Researcher: A tryptophan near the start of the target chain stands out at this site, with another on a helix. The target is a VWFA domain-containing protein from Scleractinia, possibly just one domain of it, and the binder is a 91-residue minibinder.

Target: MKSCIWRAVLLSTALCFGKGTLWETQEDVYESFQKIPPLQETKENLMKYFLDRPDYPRGKRYIPYYDITFILDSSASITEANFKLSITTAKNLVTRFDPDTQFAAITFGTNAVVQFKFNSSKVAIESLGKIKYQGGKKNTLDALKKTQNMLLLNHDSGVRDGSRKRVLLVTDGPCERNLNDTTKLQRLIWAAVQIKTLGPELFVVAVGHRIARIQELLLIPSSTDVHFYRVSSMAAFKRLVDGVPTHIAYQDDYFVP

Starting binder: GRRRKVRISSNELLLKKKDTGRLYFVNLDIYKFDDDDDDDNDVTIEFRLIFRRVDEDGDVVEEETEQSFTVSNSDNEDEFLELFFSALDKV

Folding the sequences together gives this model.
């Protein structure tokens, strides 16, 4: 019986929408949202969809080029040790893209900070190494707004018109909100939609064995099925990424004998 | 019409309507319309909410219903909130 889980759901904050009608999430009734798939399955989805690596070898073909934004949770619940793991993991992800890829990064605690604008993999690895842990609350909304306003729509950010764009949010929980603020979740939906409308695919890595109000995170990615990745810990996320072949080890054959 | 649209988001939720106690599996599909010569950032976005009422075991117990609305990307957040609340209230 799910009695403890049912009590947690009954205490969950409602999505308070509109006059006369209130809706609430039912996280604990639907345990499938807390299920963590086998790590190999998640790695395969990340390779296929986030890294845009096909299941089958390609022959010769134009390969798109990418502008990648990392949004890394630096709030108190992450901890400094896990934040450092997320930085190391982001550096390792940089080496899994083709050399013409550009990267930018935002971190967030109580406020979001644009740590660096779009630049080469070498500059990105160096810049990631300089980022300091913030602590504080989980202001995911500010991070999404700054991604749009300071990176994707900013002419001086280094963003490239012809690139394919992907945004990766790494977090252990939903955006901090006052339970009396019944519009915060819809503002998150709107902020995510604003980004998606510009062309980027929006991915979420949700870290933790259980995530309170996990459905509030499910509204951010471009899809629940291939843009939302569950890992049990930041260390598990690092292990997942370490197991992905680098771009050198994974090669499309541009010349067929 | 021949207006093309592309799905830019597909999200799934389980929601409970507090006044009735009914449980719904809700799919939020979001589409961007393909504009021919429209201005930058002034695009039409369609939200489709597909409600499937479920019992406590997660089995669908009614035909699905759909609520939808459109906004311009240039519309402000308050207009989006009003349309979103209105769509939920119809269920």
């Amino acid at each position: 019986m799910k009695s403890c889980i049912w009590r947690a759901v009954l205490l969950s904050t409602a999505l308070c929408f509109g006059k006369g009608t209130l809706w609430e999430t039912q996280e604990d009734v639907y345990e499938s949202f807390q299920k963590i798939p086998p790590l190999q399955e998640t790695k395969e989805n990340l390779m296929k969809y986030f890294l845009d690596r096909p299941d089958y070898p390609r022959g010769k073909r134009y390969i798109p080029y990418y502008d990648i934004t990392f949004i890394l949770d630096s709030s108190a619940s992450i901890t400094e040790a896990n934040f450092k793991l997320s930085i190391t993991t982001a550096k390792n992800l940089v080496t899994r893209f083709d050399p013409d890829t550009q990267f930018a990064a935002i971190t967030f605690g109580t406020n979001a900070v644009v740590q660096f604008k779009f630049n080469s993999s070498k500059v990105a690895i160096e810049s990631l190494g300089k980022i300091k842990y913030q602590g504080g609350k989980k202001n995911t909304l500010d991070a999404l707004k700054k991604t749009q306003n300071m990176l994707l729509l900013n002419h001086d950010s280094g963003v490239r018109d012809g690139s394919r764009k992907r945004v990766l949010l790494v977090t252990d929980g939903p955006c901090e909100r006052n339970l009396n603020d019944t519009t915060k979740l819809q503002r998150l939906i709107w902020a995510a939609v604003q980004i998606k409308t510009l062309g980027p695919e929006l991915f979420v890595v949700a870290v933790g064995h259980r995530i309170a109000r996990i459905q509030e995170l499910l509204l951010i990615p471009s899809s629940t099925d291939v843009h939302f990745y569950r890992v049990s810990s930041m260390a598990a996320f690092k292990r997942l990424v370490d197991g992905v072949p680098t771009h050198i080890a994974y090669q499309d054959d541009y010349f067929v004998p | 019409g021949r207006r093309r649209k592309v799905r830019i988001s597909s999200n799934e939720l389980l929601l409970k309507k507090k006044d009735t106690g009914r449980l719904y599996f809700v799919n939020l599909d979001i589409y961007k319309f393909d504009d021919d010569d429209d201005d930058d950032n002034d695009v039409t976005i369609e939200f489709r909410l597909i409600f499937r009422r479920v019992d406590e075991d997660g089995d669908v117990v009614e035909e699905e219903t759909e609520q939808s609305f459109t906004v311009s990307n240039s519309d402000n957040e308050d207009e989006f909130l009003e349309l979103f609340f209105s769509a939920l209230d119809k269920v």

Modeller: Those are the target's Trp23, on a strand, and Trp190. The binder's first strand runs alongside the target's backbone, its sheet meets both tryptophans, and its helix lies against the helix carrying Trp190. Every structure and outcome here is computed, not measured.

Researcher: The first trial combines L13N, F51M and E77Q. The binder's Leu13 rests on the target's Gln215 and Leu219, Phe51 on Trp23, and Glu77 on Trp190 and Arg187, its salt-bridge partner.

Modeller: Predicted binding is greatly reduced, so the start remains the running best. The binder shifts. Its Asn13 hydrogen-bonds to the target's Gln215 backbone but leaves Leu219, Met51 still meets Trp23, and Gln77 loses Arg187. Weaker hydrophobic packing and the missing charge could both contribute.

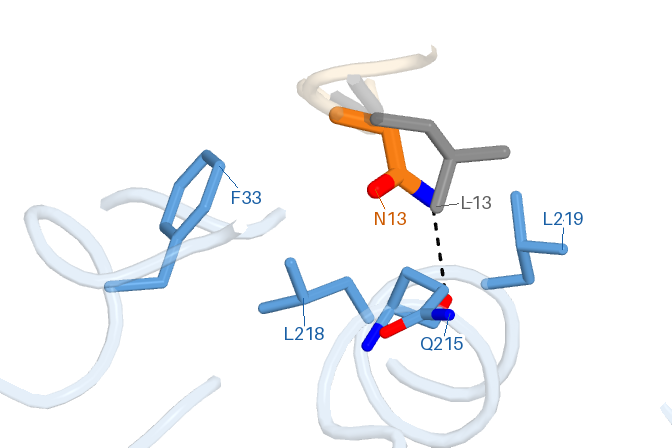
L13N near the target's Gln215, Leu218 and Leu219, with the old side chain gray, the new one orange and target residues blue. The close-ups each come from a single predicted structure, whose polar contacts are dashed; the description keeps to bonds found in a majority of the models.

Researcher: What about E12F with I30L? The binder's Glu12 bonds through its backbone to the target's Thr224, and Ile30, on the second strand, touches Val193.

Modeller: That pair is inferior by the score and is dropped. The binder's Leu30 keeps the Val193 contact, but Phe12 only grazes Thr224, and its neighbours lose their hold on the target's Gln215. The first strand may sit less well, though neither mutation is isolated.

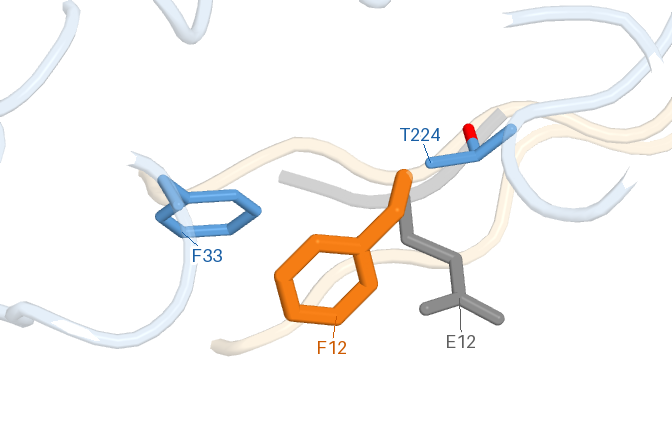
E12F with the target's Phe33 and Thr224.

Researcher: And F47Y with L88W? The binder's Phe47, on the third strand, lies against the target's Trp190 and Val193, while helix residue Leu88 meets Phe17 and Trp23.

Modeller: The modelled interface deteriorates sharply, and both are discarded. No reliable binding arrangement emerges. A hydroxyl in a nonpolar patch or an oversized ring might be responsible, but there are no contacts to check.

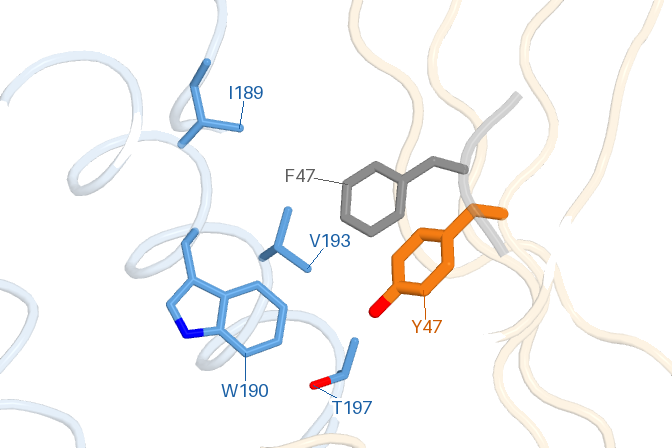
F47Y with the target's Ile189, Trp190, Val193 and Thr197.

Researcher: Take L81I alone. The binder's Leu81, on the helix, touches the target's Thr183 and Gln186.

Modeller: This is expected to be a stronger binder and becomes the running best. Ile81 sits against Thr183 and contacts Gln186 less consistently. Branching nearer the backbone may fit better here, but the contacts do not explain the gain.

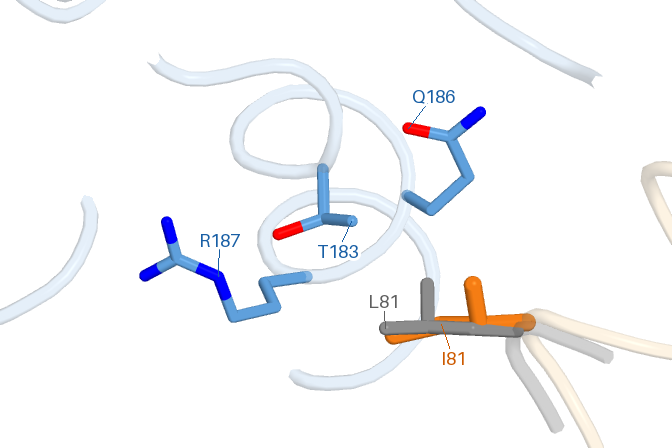
L81I with the target's Thr183, Gln186 and Arg187.

Researcher: Now L15I, K18E and S74P. The binder's Leu15 touches the target's Trp23 and Thr25. Lys18 pairs backbones with Leu22 and lies against it and Glu24, and the Ser74 backbone bonds to Gln194.

Modeller: They are predicted to diminish binding severely, so none is kept. The binder's Pro74 retains its bond, but Ile15 and Glu18 find no lasting partner. The binder moves, losing backbone pairing with the target's Glu24 and Gln26. Repulsion between its Glu18 and the target's Glu24 is one possible cause.

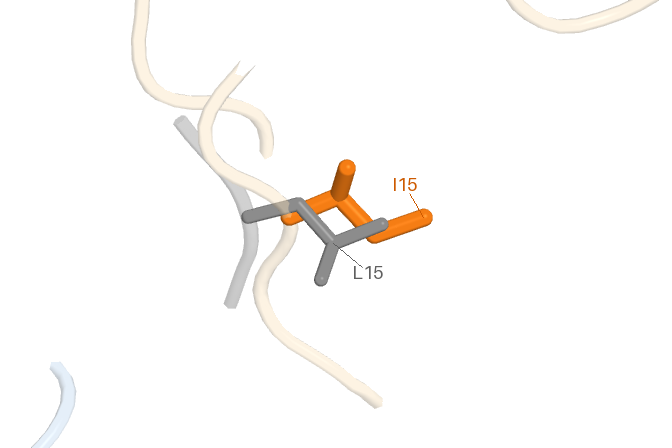
L15I, with the old binder laid onto the new pose and no target residue close enough to draw.

Researcher: How do E12S, L15A and F84L fare? The binder's Glu12 now just brushes the target's Leu218 and Thr224, Leu15 touches Trp23 and Thr25, and helix residue Phe84 covers Gln186 and Ile189.

Modeller: They are far inferior by the score, and the running best stands. In a shifted pose, the binder's Ser12 backbone bonds to Thr224, Ala15 keeps only Trp23, and Leu84 loses steady contact. The smaller side chains probably leave gaps.

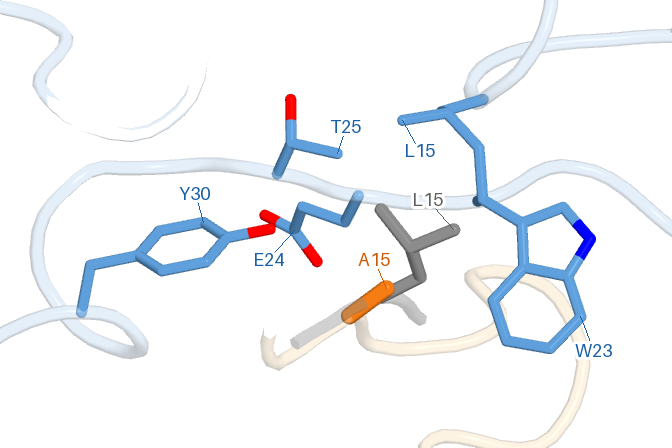
L15A with the target's Trp23, Glu24, Thr25 and Tyr30.

Researcher: What does V60K do? The binder's Val60 is in a loop, without a regular target partner.

Modeller: Predicted binding is unchanged, and valine stays. Lysine finds no partner either, so the added charge probably just faces solvent.

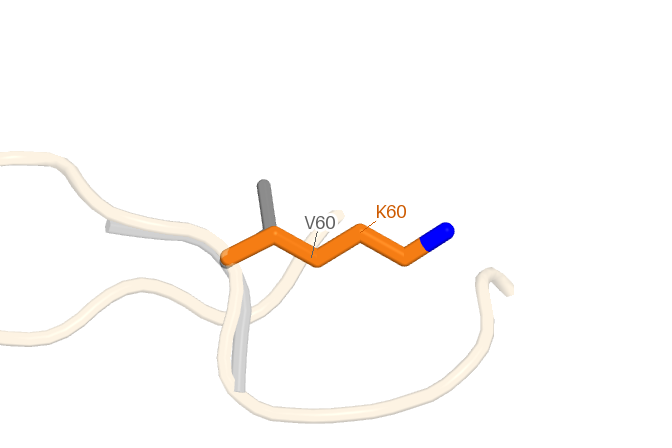
V60K, with no target residue close enough to draw.

Researcher: And D40E? The binder's Asp40 is also a loop residue with no persistent target contact.

Modeller: It comes out level by the score and is not adopted. Glutamate keeps the charge, and its extra length brings no stable contact.

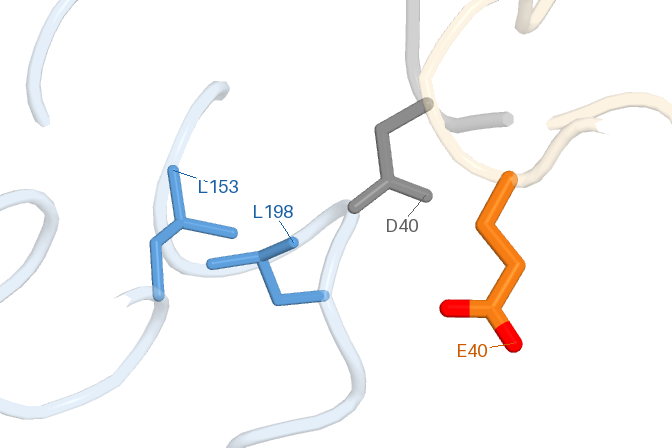
D40E with the target's Leu153 and Leu198.

Researcher: Consider F84R by itself, replacing the binder ring that covers the target's Gln186 and Ile189.

Modeller: It is expected to be a much weaker binder and is set aside. The prediction settles on no dependable pose. This single mutation suggests that a flexible, charged side chain is a poor substitute for a broad ring against Ile189.

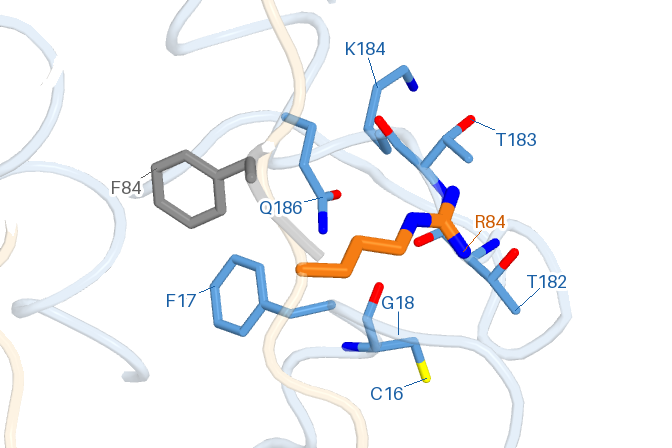
F84R laid onto the earlier design's pose, near the target's Phe17, Thr183 and Gln186.

Researcher: What about F51L? The binder's Phe51, on the third strand, rests against the target's Trp23.

Modeller: The modelled interface deteriorates, so phenylalanine stays. Leu51 still reaches Trp23, but a flat aromatic ring probably matches the tryptophan better. That also fits the earlier methionine variant, although other mutations accompanied it.

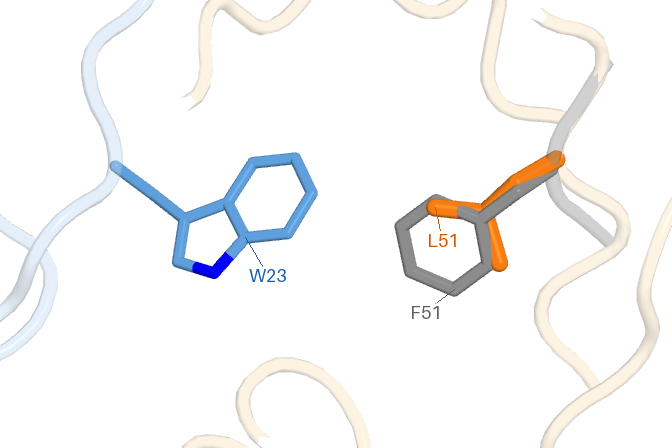
F51L with the target's Trp23.

Researcher: Next come K17D and N76Q. The binder's Lys17 lies along the target's Trp23, and Asn76, in a loop, skims Trp190.

Modeller: Predicted binding is reduced, and neither is carried forward. The binder's Asp17 leaves Trp23 and only grazes the target's Lys19, while Gln76 has no regular partner. The pose shifts and pairing with the target's Gln26 disappears. Lysine's long hydrocarbon stem may cover the ring in a way aspartate cannot.

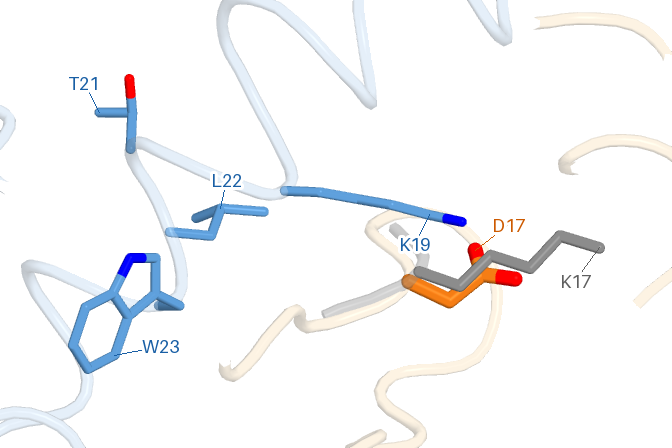
K17D with the target's Lys19, Leu22 and Trp23.

Researcher: And K18F? The binder's Lys18 pairs backbones with the target's Leu22 and touches both Leu22 and Glu24.

Modeller: The modelled interface is about as good as before, and lysine is retained. Phe18 loses Glu24 but preserves the backbone bond and packing with Leu22, which may matter more than a positive charge.

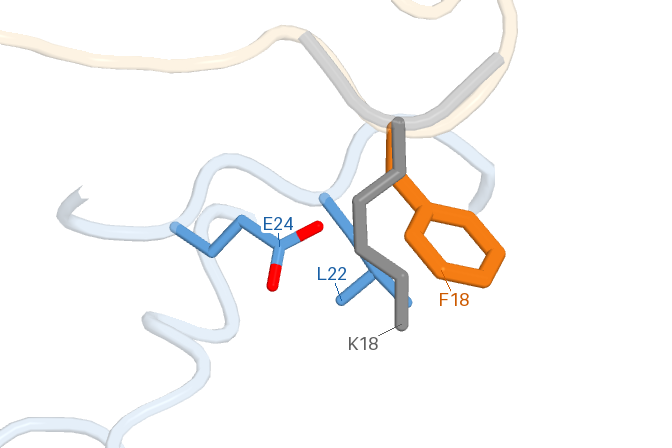
K18F with the target's Leu22 and Glu24.

Researcher: What of L13F with L14A? The binder's Leu13 touches the target's Gln215 and Leu219. Leu14 lies against Gln26, Val29 and Phe33, with backbone bonds to Gln26 and Gln215.

Modeller: The pair is predicted to boost binding and joins the running best. The binder's Phe13 spans Leu218 and Leu219, while Ala14 keeps Phe33 and gives up Gln26. A larger hydrophobic face beside a smaller neighbour may seat the strand better, but the credit cannot be divided.

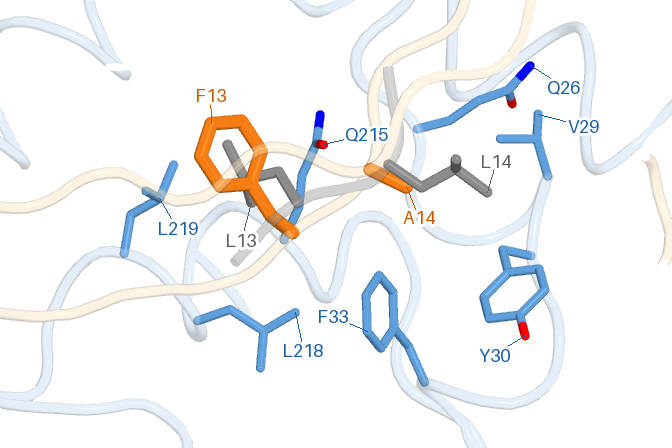
L13F and L14A with the target's Gln26, Phe33, Leu218 and Leu219.

Researcher: Now V71A, F84W and F85D. The binder's Val71, on the fourth strand, touches the target's Trp190. On the helix, Phe84 covers Gln186 and Ile189, and Phe85 meets Gln186.

Modeller: This design is superior by the score and becomes the running best. The binder's Ala71 still meets Trp190, Trp84 covers the same patch, and Asp85 hydrogen-bonds to Gln186. A broader ring and a polar partner for the glutamine are plausible benefits, though none of the three is isolated.

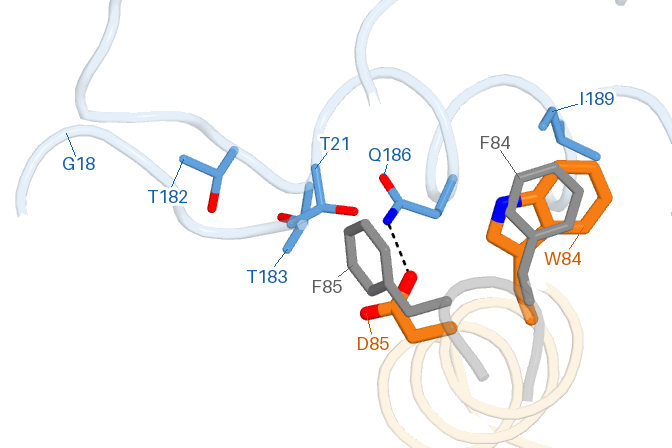
F84W and F85D with the target's Thr183, Gln186 and Ile189.

Researcher: How about A14P, F25V and V60K? The binder's Ala14 touches the target's Phe33 and bonds through its backbone to Gln215. Phe25, on the second strand, meets Tyr30 and Phe33, while Val60 has no partner.

Modeller: Predicted binding holds steady, so they are not taken up. The binder's Pro14 loses the hydrogen bond but adds packing on Val29, Tyr30 and Gln215, perhaps an even trade. Val25 reaches both aromatic rings, and Lys60 remains unengaged.

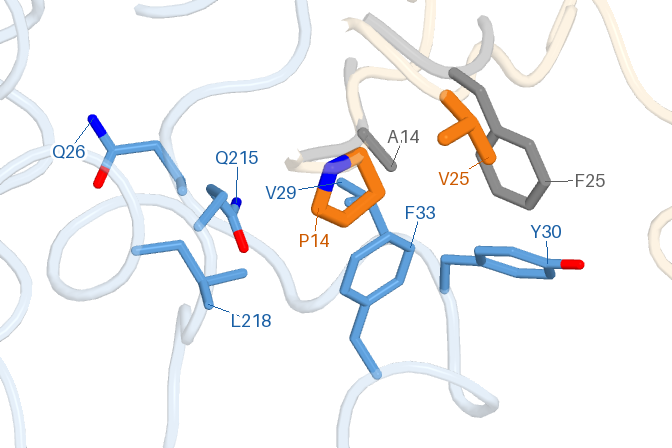
A14P and F25V with the target's Val29, Tyr30, Phe33 and Gln215.

Researcher: And E12N, K16R and E77S? The binder's Glu12 and Lys16 make backbone bonds to the target's Thr224 and Glu24, respectively. Glu77 lies against Arg187 and Trp190, now with a salt bridge to Lys145.

Modeller: No real change in binding is expected, and the running best remains. Both backbone bonds survive, and the binder's Arg16 adds packing on Glu24. Ser77 exchanges the salt bridge for a hydrogen bond to Arg187, so that charge seems dispensable in this combination.

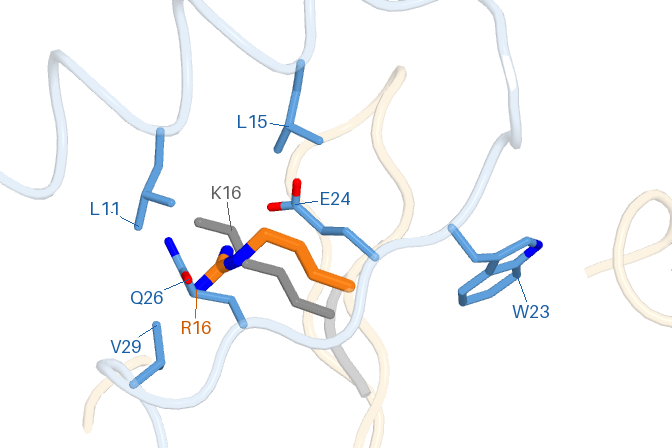
K16R with the target's Trp23, Glu24, Gln26 and Val29.

Researcher: What about E12W, L15P and D89E? The binder's Glu12 has its backbone bond to the target's Thr224, Leu15 touches Trp23, and helix residue Asp89 brushes Leu22 and Trp23.

Modeller: They roughly tie by the score and are left out. The binder's Trp12 keeps the bond and adds Phe33, Pro15 stays on Trp23, and Glu89 forms a salt bridge with the target's Lys19. However, the binder's Phe13 loses Leu218, and Phe25 loses Tyr30 and Phe33. Gains and losses may cancel.

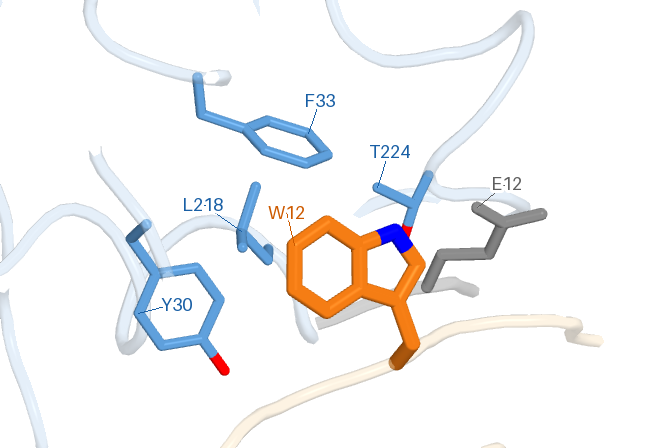
E12W with the target's Tyr30, Phe33, Leu218 and Thr224.

Researcher: Which design is best overall?

Modeller: The one carrying L13F, L14A, V71A, L81I, F84W and F85D. It is far superior to the start by the score, with a confidently predicted interface.

Final binder: GRRRKVRISSNEFALKKKDTGRLYFVNLDIYKFDDDDDDDNDVTIEFRLIFRRVDEDGDVVEEETEQSFTASNSDNEDEFIELWDSALDKV

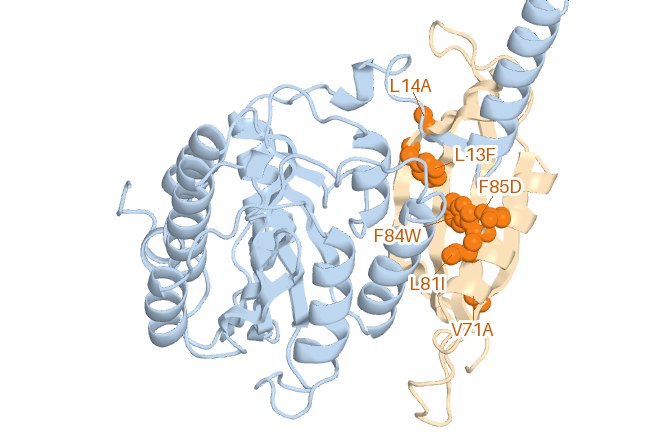
The final complex, with the target pale blue, the binder pale orange and side chains that differ from the start as orange spheres.

Researcher: So what does this target want from a binder?

Modeller: The predictions favor a first strand anchored by backbone bonds, from binder Ser10 to the target's Ser222 and Thr224, and from binder Lys16 and Lys18 to the target's Glu24 and Leu22. Side chains at binder positions 12, 16 and 18 can vary in designs that preserve the backbone bonds.

They also favor covering both target tryptophans, with the binder's Phe51, Leu15, Lys17 and Leu88 around Trp23, and its Phe47 and Phe80 against Trp190. Binder position 84 does best with a large aromatic over the target's Ile189, and position 81 with isoleucine rather than leucine. Phenylalanine at 13 with alanine at 14 is favored as a pair, and aspartate at 85, facing the target's Gln186, as part of its trio.

The predictions argue against arginine at binder position 84, leucine at 51, and combinations that pull the first strand from its partners. Mutating binder loop positions 40 and 60 brings no predicted gain, and an added contact need not help when others are lost.